The target is a bacterial PTS EIIA type-4 domain-containing protein; the binder is a nanobody (VHH) of 115 residues, and each chain is numbered sequentially from its first residue as shown.

Target sequence: MKRKFLIGSHGRLASGLQSSIDILAGMGQALETIDAYVDDSDYTSQIDDFIAGVAADEQGLIFTDLLGGSVNQKMVTAVMNSGKDNIFLITNSNLATLLSLVFLKPGEALTKDEIVTVINESQVQLVDLVPETNSEDDFFD

Starting nanobody, the first reference: QVQLVESGGALVQPGGSLRLSCAASGFTGDIKAMRWYRQAPGKEREWVAGMLSIINLKSYEDSVKGRFTISRDDARNTVYLQMNSLKPEDTAVYYCNVYIRRDYWGQGTQVTVSS

Computed backbone of the complex, before any changes:
Amino acid sequence: MKRKFLIGSHGRLASGLQSSIDILAGMGQALETIDAYVDDSDYTSQIDDFIAGVAADEQGLIFTDLLGGSVNQKMVTAVMNSGKDNIFLITNSNLATLLSLVFLKPGEALTKDEIVTVINESQVQLVDLVPETNSEDDFFD
Amino acid sequence: QVQLVESGGALVQPGGSLRLSCAASGFTGDIKAMRWYRQAPGKEREWVAGMLSIINLKSYEDSVKGRFTISRDDARNTVYLQMNSLKPEDTAVYYCNVYIRRDYWGQGTQVTVSS
Repeated sequence: MKRKFLIGSHGRLASGLQSSIDILAGMGQALETIDAYVDDSDYTSQIDDFIAGVAADEQGLIFTDLLGGSVNQKMVTAVMNSGKDNIFLITNSNLATLLSLVFLKPGEALTKDEIVTVINESQVQLVDLVPETNSEDDFFD
Repeated sequence: QVQLVESGGALVQPGGSLRLSCAASGFTGDIKAMRWYRQAPGKEREWVAGMLSIINLKSYEDSVKGRFTISRDDARNTVYLQMNSLKPEDTAVYYCNVYIRRDYWGQGTQVTVSS
């Protein structure tokens, strides 16, 4: 089962994420991108074309930059208006989540539970720069 | 020149185990992604397992999940596929794929699972 990917963002974050995925995994060509608001062009037709291009036996994954932002809202509206149930929309997107979802199980659909698991495992994290005392290190020789 | 040499393919009984190896040489830089594919007679090549090094992500086709394990040895530039609980449906030529700056393919190694 083929998966199709669209990234939409304010500014060039979408094409930047595509570039990074290509460097890291060689998979940038698998992603369609919308760098919204870099000029006065109307990108809503590209959203509609992507959605129309997801066949009933395919899966669409749409990524946006900010929950509730205008790009996210336009994607939500377009997916809802399509009536399709094979398109998933992810927001507050980061590189780790994108890499994981693009790389996993090529040629196979992901379930909602699998997508949620990946999201939960690829969250933005605060790096702990203070050495931790590991509980295993409490053991004596 | 980048070279990938697969080994470890054999004839094995159902329920048995094999470890495939893919030794990579002739390159500079890091192996960024590693994958195993397989092709049964008369079928298209299908993806089996993958590993993306930078985030230590491992992924498996549903039919092999829990039975197969992909891994690597950085010191030897070698990618492995540990295959446990082998079934006749696992019979195929197994191909190693690595991404460095582009994709490179091995020649394949035959795995046959039969009584």

The structures and binding outcomes below all come from a prediction model; they are plausible estimates, and nothing here was measured in a laboratory.

### Trial 1: G50I

The first mutant replaced the binder's G50, in CDR2, with isoleucine. Its predicted affinity was lower than that of the starting design, so the reference kept its glycine. In the reference, G50 made only marginal contact with F103, a helix residue of the target. The model could not place the mutant with confidence, so there are no new contacts to compare. A likely reason is size: glycine has no side chain, and isoleucine adds a branched one where the reference had none.

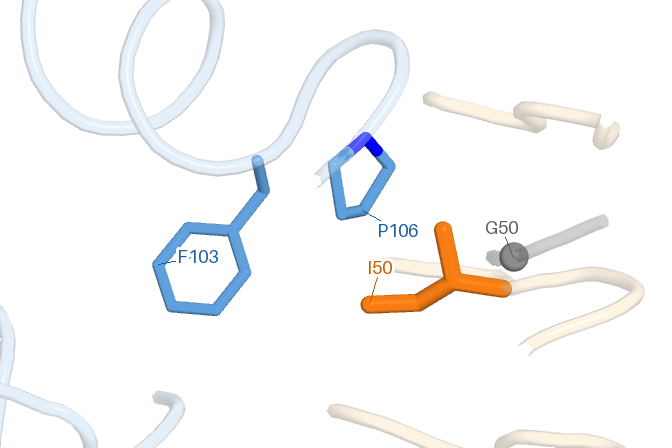
Close-up of G50I, with the old residue in gray, the new side chain in orange, and target residues F103 and P106 in blue. Dashes in these pictures mark polar contacts in a single prediction; a bond that most other predictions lack is treated as absent in the text.

### Trial 2: S59W

Here S59, near the end of CDR2, became tryptophan. Computed binding went down by a wide margin, and S59 stayed in the reference. This serine did two jobs there: it touched the target's L104, and its side chain hydrogen-bonded to the backbone of K105, in the loop after the helix that carries F103. No reliable placement was predicted for the tryptophan mutant. The swap exchanged a small polar side chain for a very large aromatic one, which probably could not fill the same space or replace the serine's hydrogen bond.

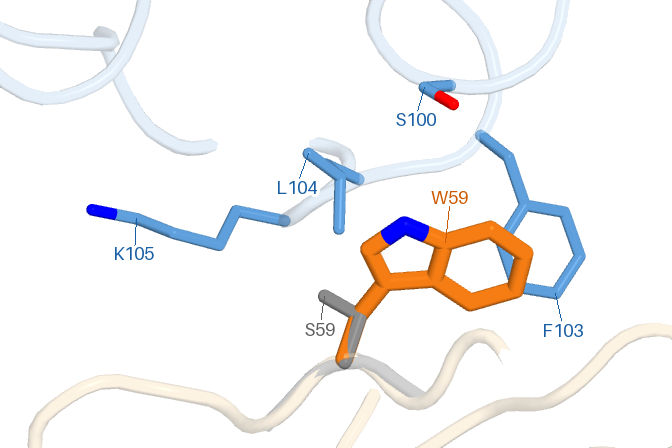
Close-up of S59W, with the mutant laid onto the earlier design's pose and target residues S100, F103, L104 and K105 drawn.

### Trial 3: L52F

The next mutant put phenylalanine in place of L52 in CDR2. Predicted affinity fell sharply, and the leucine was retained. L52 sat against three target residues, A25, L99 and F103, all of them apolar. Both leucine and phenylalanine are hydrophobic, so a loss of greasy character does not explain the drop. The larger, flat ring may simply have fitted poorly, but the mutant's position was too uncertain for its contacts to test that idea.

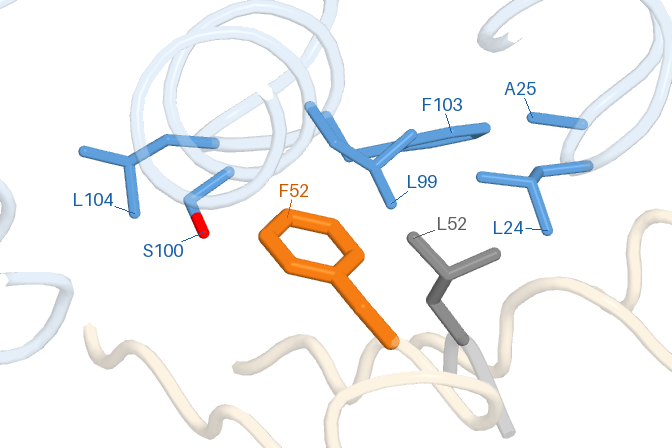
Close-up of L52F in the starting design, with target residues L24, A25, L99, S100, F103 and L104 drawn.

### Trial 4: L57K

This swap placed lysine at position 57, another CDR2 leucine. The mutant had lower predicted affinity than the reference, which therefore kept L57. The leucine had nestled against the target's S100, F103 and L104. Lysine gave up all three contacts and formed a salt bridge with E121 of the target instead, while the nearby S59 lost its hydrogen bond to the backbone of K105. The new ion pair apparently did not repay the hydrophobic packing that a charged side chain gave up.

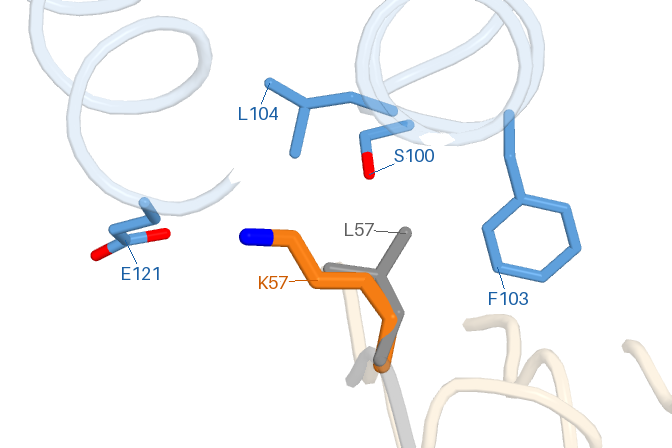
Close-up of L57K, with target residues S100, F103, L104 and E121 drawn.

### Trial 5: S59R

Position 59 was tried again, this time with arginine. Computed binding was much lower, and the serine stayed. As before, the reference had S59 touching L104 and hydrogen-bonding to the backbone of K105. The arginine mutant, too, lacked a trustworthy predicted placement. Arginine is long and positively charged, and it would arrive close to K105, which is also positive; repulsion is a plausible contributor, alongside the bulk it shares with the tryptophan tried earlier.

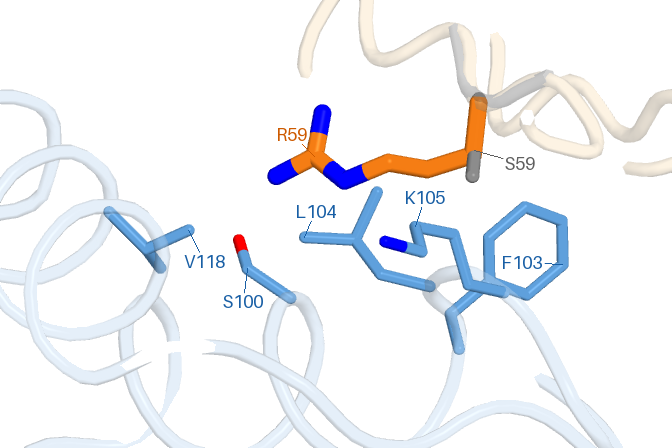
Close-up of S59R, with the mutant laid onto the earlier design's pose and target residues S100, F103, L104, K105 and V118 drawn.

### Trial 6: I55L

In this mutant, I55 of CDR2 became leucine. Predicted affinity rose, and L55 was carried forward into the reference. The isoleucine had rested on the target's L99. Leucine kept that contact and added one with S100, the next residue along the same helix. The two side chains contain the same atoms and differ only in where they branch, so the gain probably reflects a better match of shape rather than any change in polarity.

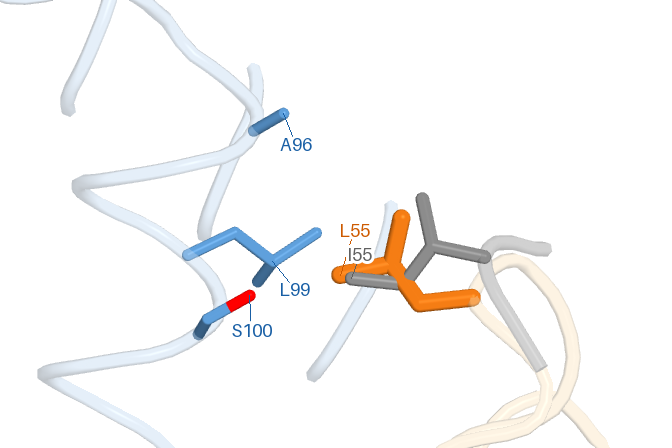
Close-up of I55L, with target residues A96, L99 and S100 drawn.

### Trial 7: R35Y

Tyrosine then replaced R35, which lies in CDR1. The outcome was a large drop in computed binding, so R35 remained. The arginine side chain had hydrogen-bonded to the backbone of A25 in the target. Tyrosine lost that bond and lay against F103 instead. One aromatic contact evidently did not make up for what the swap removed, though the loss of a single hydrogen bond may not account for so large a fall.

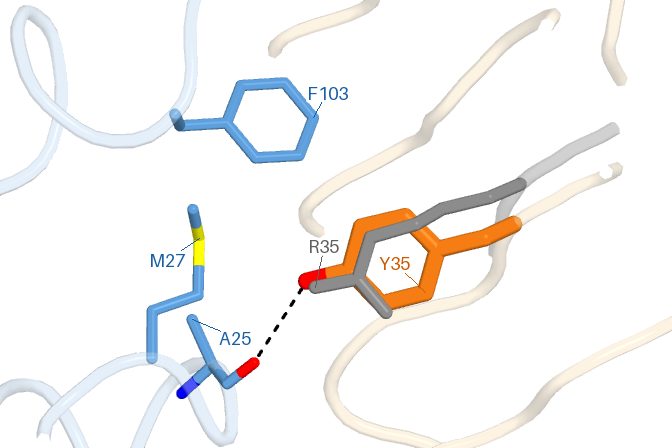
Close-up of R35Y, with target residues A25, M27 and F103 drawn.

### Trial 8: L55Y

Position 55, now leucine, was changed to tyrosine. This mutant's predicted affinity was lower, and the reference kept L55. The leucine had touched L99 and S100. Tyrosine moved to A96 and formed a hydrogen bond with S100, but no longer packed against L99. The likely lesson is that a bulkier, partly polar side chain gave up a good hydrophobic contact here, and that the hydrogen bond it gained was not enough to compensate.

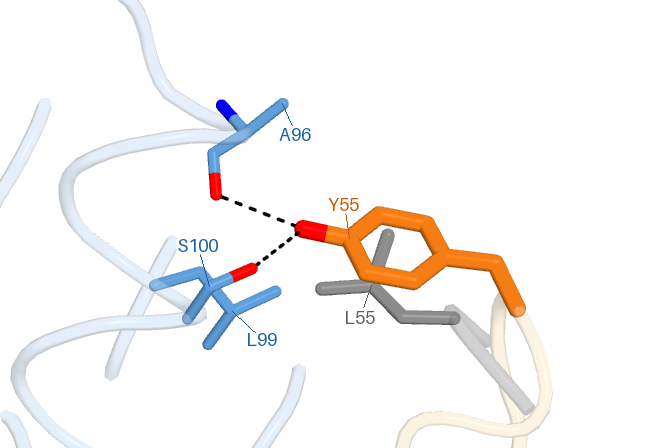
Close-up of L55Y, with target residues A96, L99 and S100 drawn.

### Trial 9: Y99F

The next swap was in CDR3, where Y99 became phenylalanine, a change that removes a single hydroxyl group. Predicted affinity was higher, and F99 joined L55 in the reference. Y99 had hydrogen-bonded to the backbone of D22 and packed against L24, A25 and G26 of the target. Phenylalanine lost the hydrogen bond but kept all three packing contacts. Perhaps the hydroxyl cost more to bury among these largely apolar neighbors than its hydrogen bond returned.

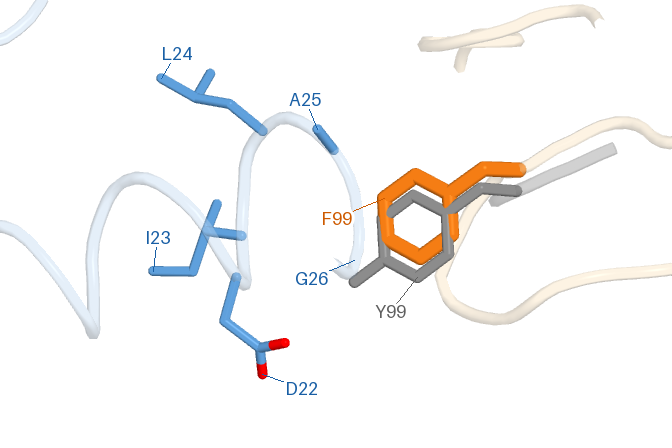
Close-up of Y99F, with target residues D22, I23, L24, A25 and G26 drawn.

### Trial 10: F99E

Glutamate was then tried at the same CDR3 position. Computed binding went down steeply, leaving F99 in place. Of the phenylalanine's contacts with L24, A25 and G26, only the one with G26 survived. Elsewhere, a hydrogen bond from the backbone of the binder's D62 to the target's E108 disappeared. A negatively charged side chain is poorly suited to an apolar patch, which probably explains much of the fall.

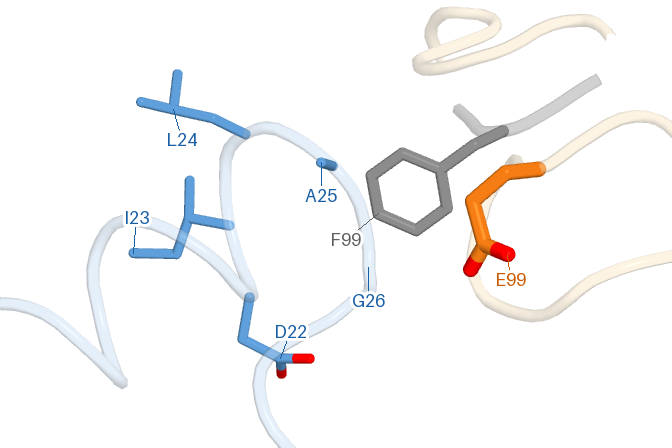
Close-up of F99E, with target residues D22, I23, L24, A25 and G26 drawn.

### Trial 11: L52T

This mutant carried threonine instead of L52 in CDR2. Its predicted affinity was much lower than the reference's, and the leucine stayed. By this stage L52 packed against L99 and F103. Threonine held on to F103 but lost L99, and F99 of the binder lost its contact with L24. Threonine is smaller and more polar than leucine, so it probably filled the hydrophobic space less well.

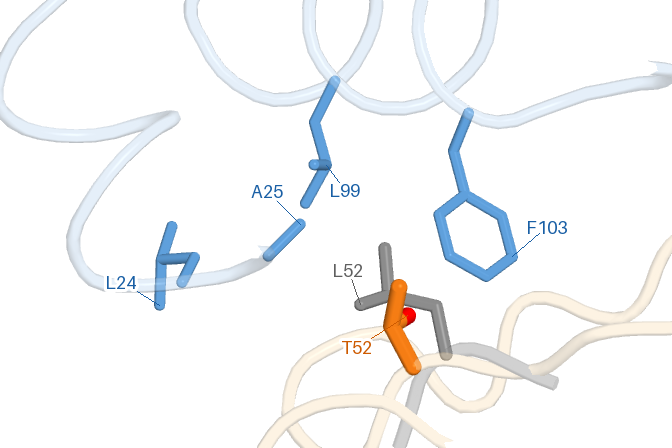
Close-up of L52T, with target residues L24, A25, L99 and F103 drawn.

### Trial 12: L57Y

At position 57 in CDR2, tyrosine took the place of leucine. Predicted affinity dropped far below the reference, which held on to L57. The contacts at the site looked unchanged, since both side chains packed against S100, F103 and L104. The one listed loss was the hydrogen bond from D62's backbone to E108. Tyrosine's extra bulk may have disturbed the fit, but the contacts alone do not explain so large an effect.

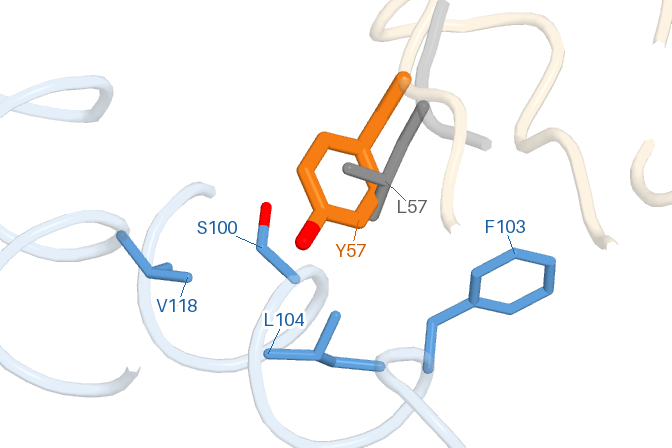
Close-up of L57Y, with target residues S100, F103, L104 and V118 drawn.

### Trial 13: L52F

Phenylalanine returned to position 52, now in a reference that carried L55 and F99. Computed binding was again much lower, and L52 was kept. This time the mutant could be placed, and the ring touched more of the target than leucine did: L24 and A25 as well as L99 and F103. Meanwhile I54, its CDR2 neighbor, lost its contact with L24. More contacts did not mean better predicted binding; the larger ring may have claimed space that I54 had been using.

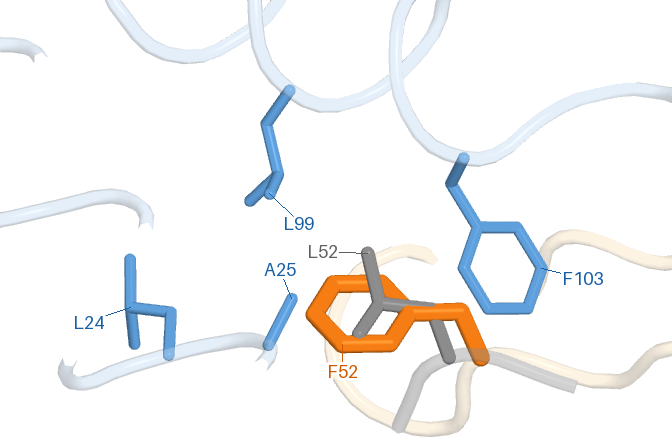
Close-up of L52F in the updated reference, with target residues L24, A25, L99 and F103 drawn.

### Trial 14: L57F

Position 57 next received phenylalanine. The mutant's predicted affinity was lower, and L57 stayed in the reference. Both side chains packed against S100, F103 and L104, so the listed contacts give no explanation. Phenylalanine has no hydroxyl, yet it still fell short, which suggests that the aromatic ring's size or shape suits this spot less well than leucine.

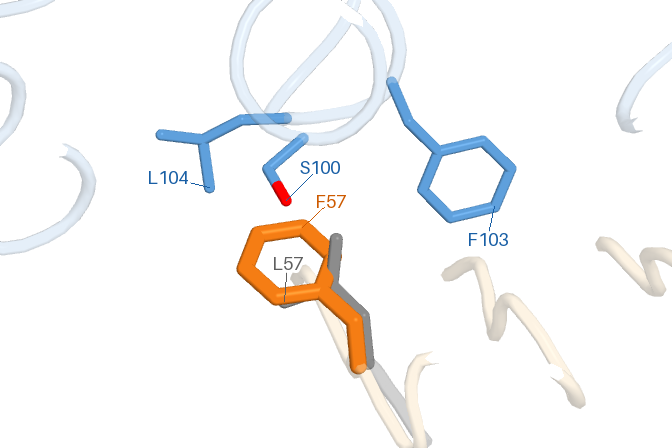
Close-up of L57F, with target residues S100, F103 and L104 drawn.

### Trial 15: A33V

The swap here was in CDR1, from A33 to valine. Computed binding went up, and V33 entered the reference beside L55 and F99. The alanine had made only slight contact with F103; valine packed against both F103 and A25. There were losses too: R35 no longer hydrogen-bonded to the backbone of A25, and F99 no longer touched L24. The added hydrophobic contact presumably outweighed them.

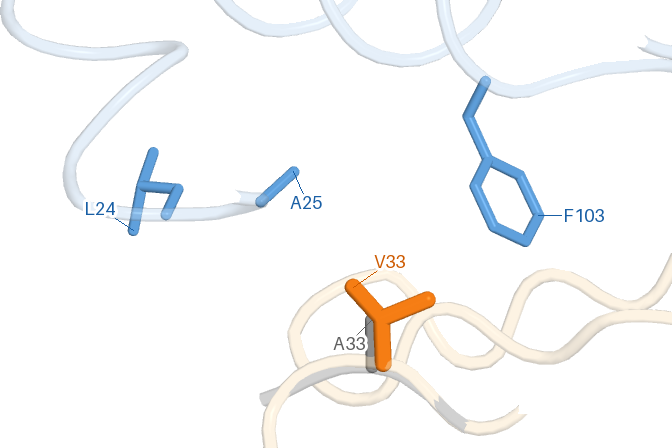
Close-up of A33V, with target residues L24, A25 and F103 drawn.

### The final design

The best design carries three swaps, I55L, Y99F and A33V, and its predicted affinity is far higher than that of the starting nanobody. The model places it on the target with confidence.

Final sequence: QVQLVESGGALVQPGGSLRLSCAASGFTGDIKVMRWYRQAPGKEREWVAGMLSILNLKSYEDSVKGRFTISRDDARNTVYLQMNSLKPEDTAVYYCNVFIRRDYWGQGTQVTVSS

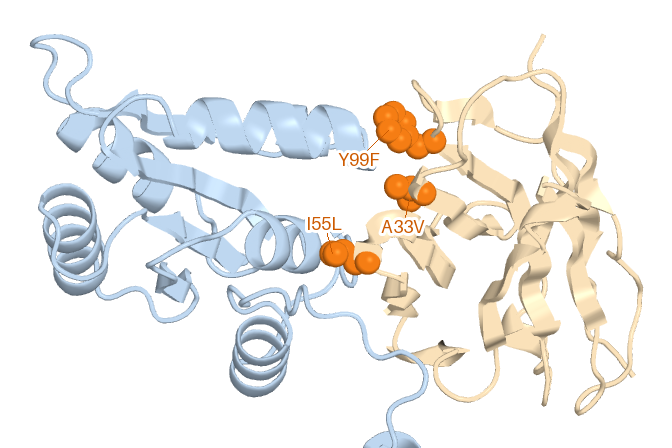
The whole final complex, with the target in pale blue, the binder in pale orange, and the side chains that differ from the start as orange spheres.

### What this target wants from a binder

The predictions favor a snug, hydrophobic center. The target offers A25, L99, F103 and L104, and the binder meets them chiefly through positions 33, 52, 55, 57 and 99. Leucine was the best choice tried at 52, 55 and 57. At 52, both a larger ring and a smaller polar side chain lowered predicted affinity; at 57, two aromatics and a lysine did; at 55, leucine outdid both isoleucine and tyrosine. Position 33 favored valine over alanine, and position 99 favored an aromatic ring without a hydroxyl, with a negative charge strongly disfavored.

At the rim, position 59 favored a small polar serine that can reach the backbone of K105; large side chains there are best avoided. Glycine was preferred at 50, though only isoleucine was tested against it. R35 was better than tyrosine, yet its hydrogen bond to A25 is absent from the final design, so its role remains unclear. K32, W47 and D62 also touch the target, with D62 forming a salt bridge to K105, but none was varied, so their importance is untested.

Two broader cautions follow. A new hydrogen bond or salt bridge did not rescue a swap that gave up hydrophobic packing, and a longer list of contacts did not guarantee higher predicted affinity. Fit appeared to matter as much as contact.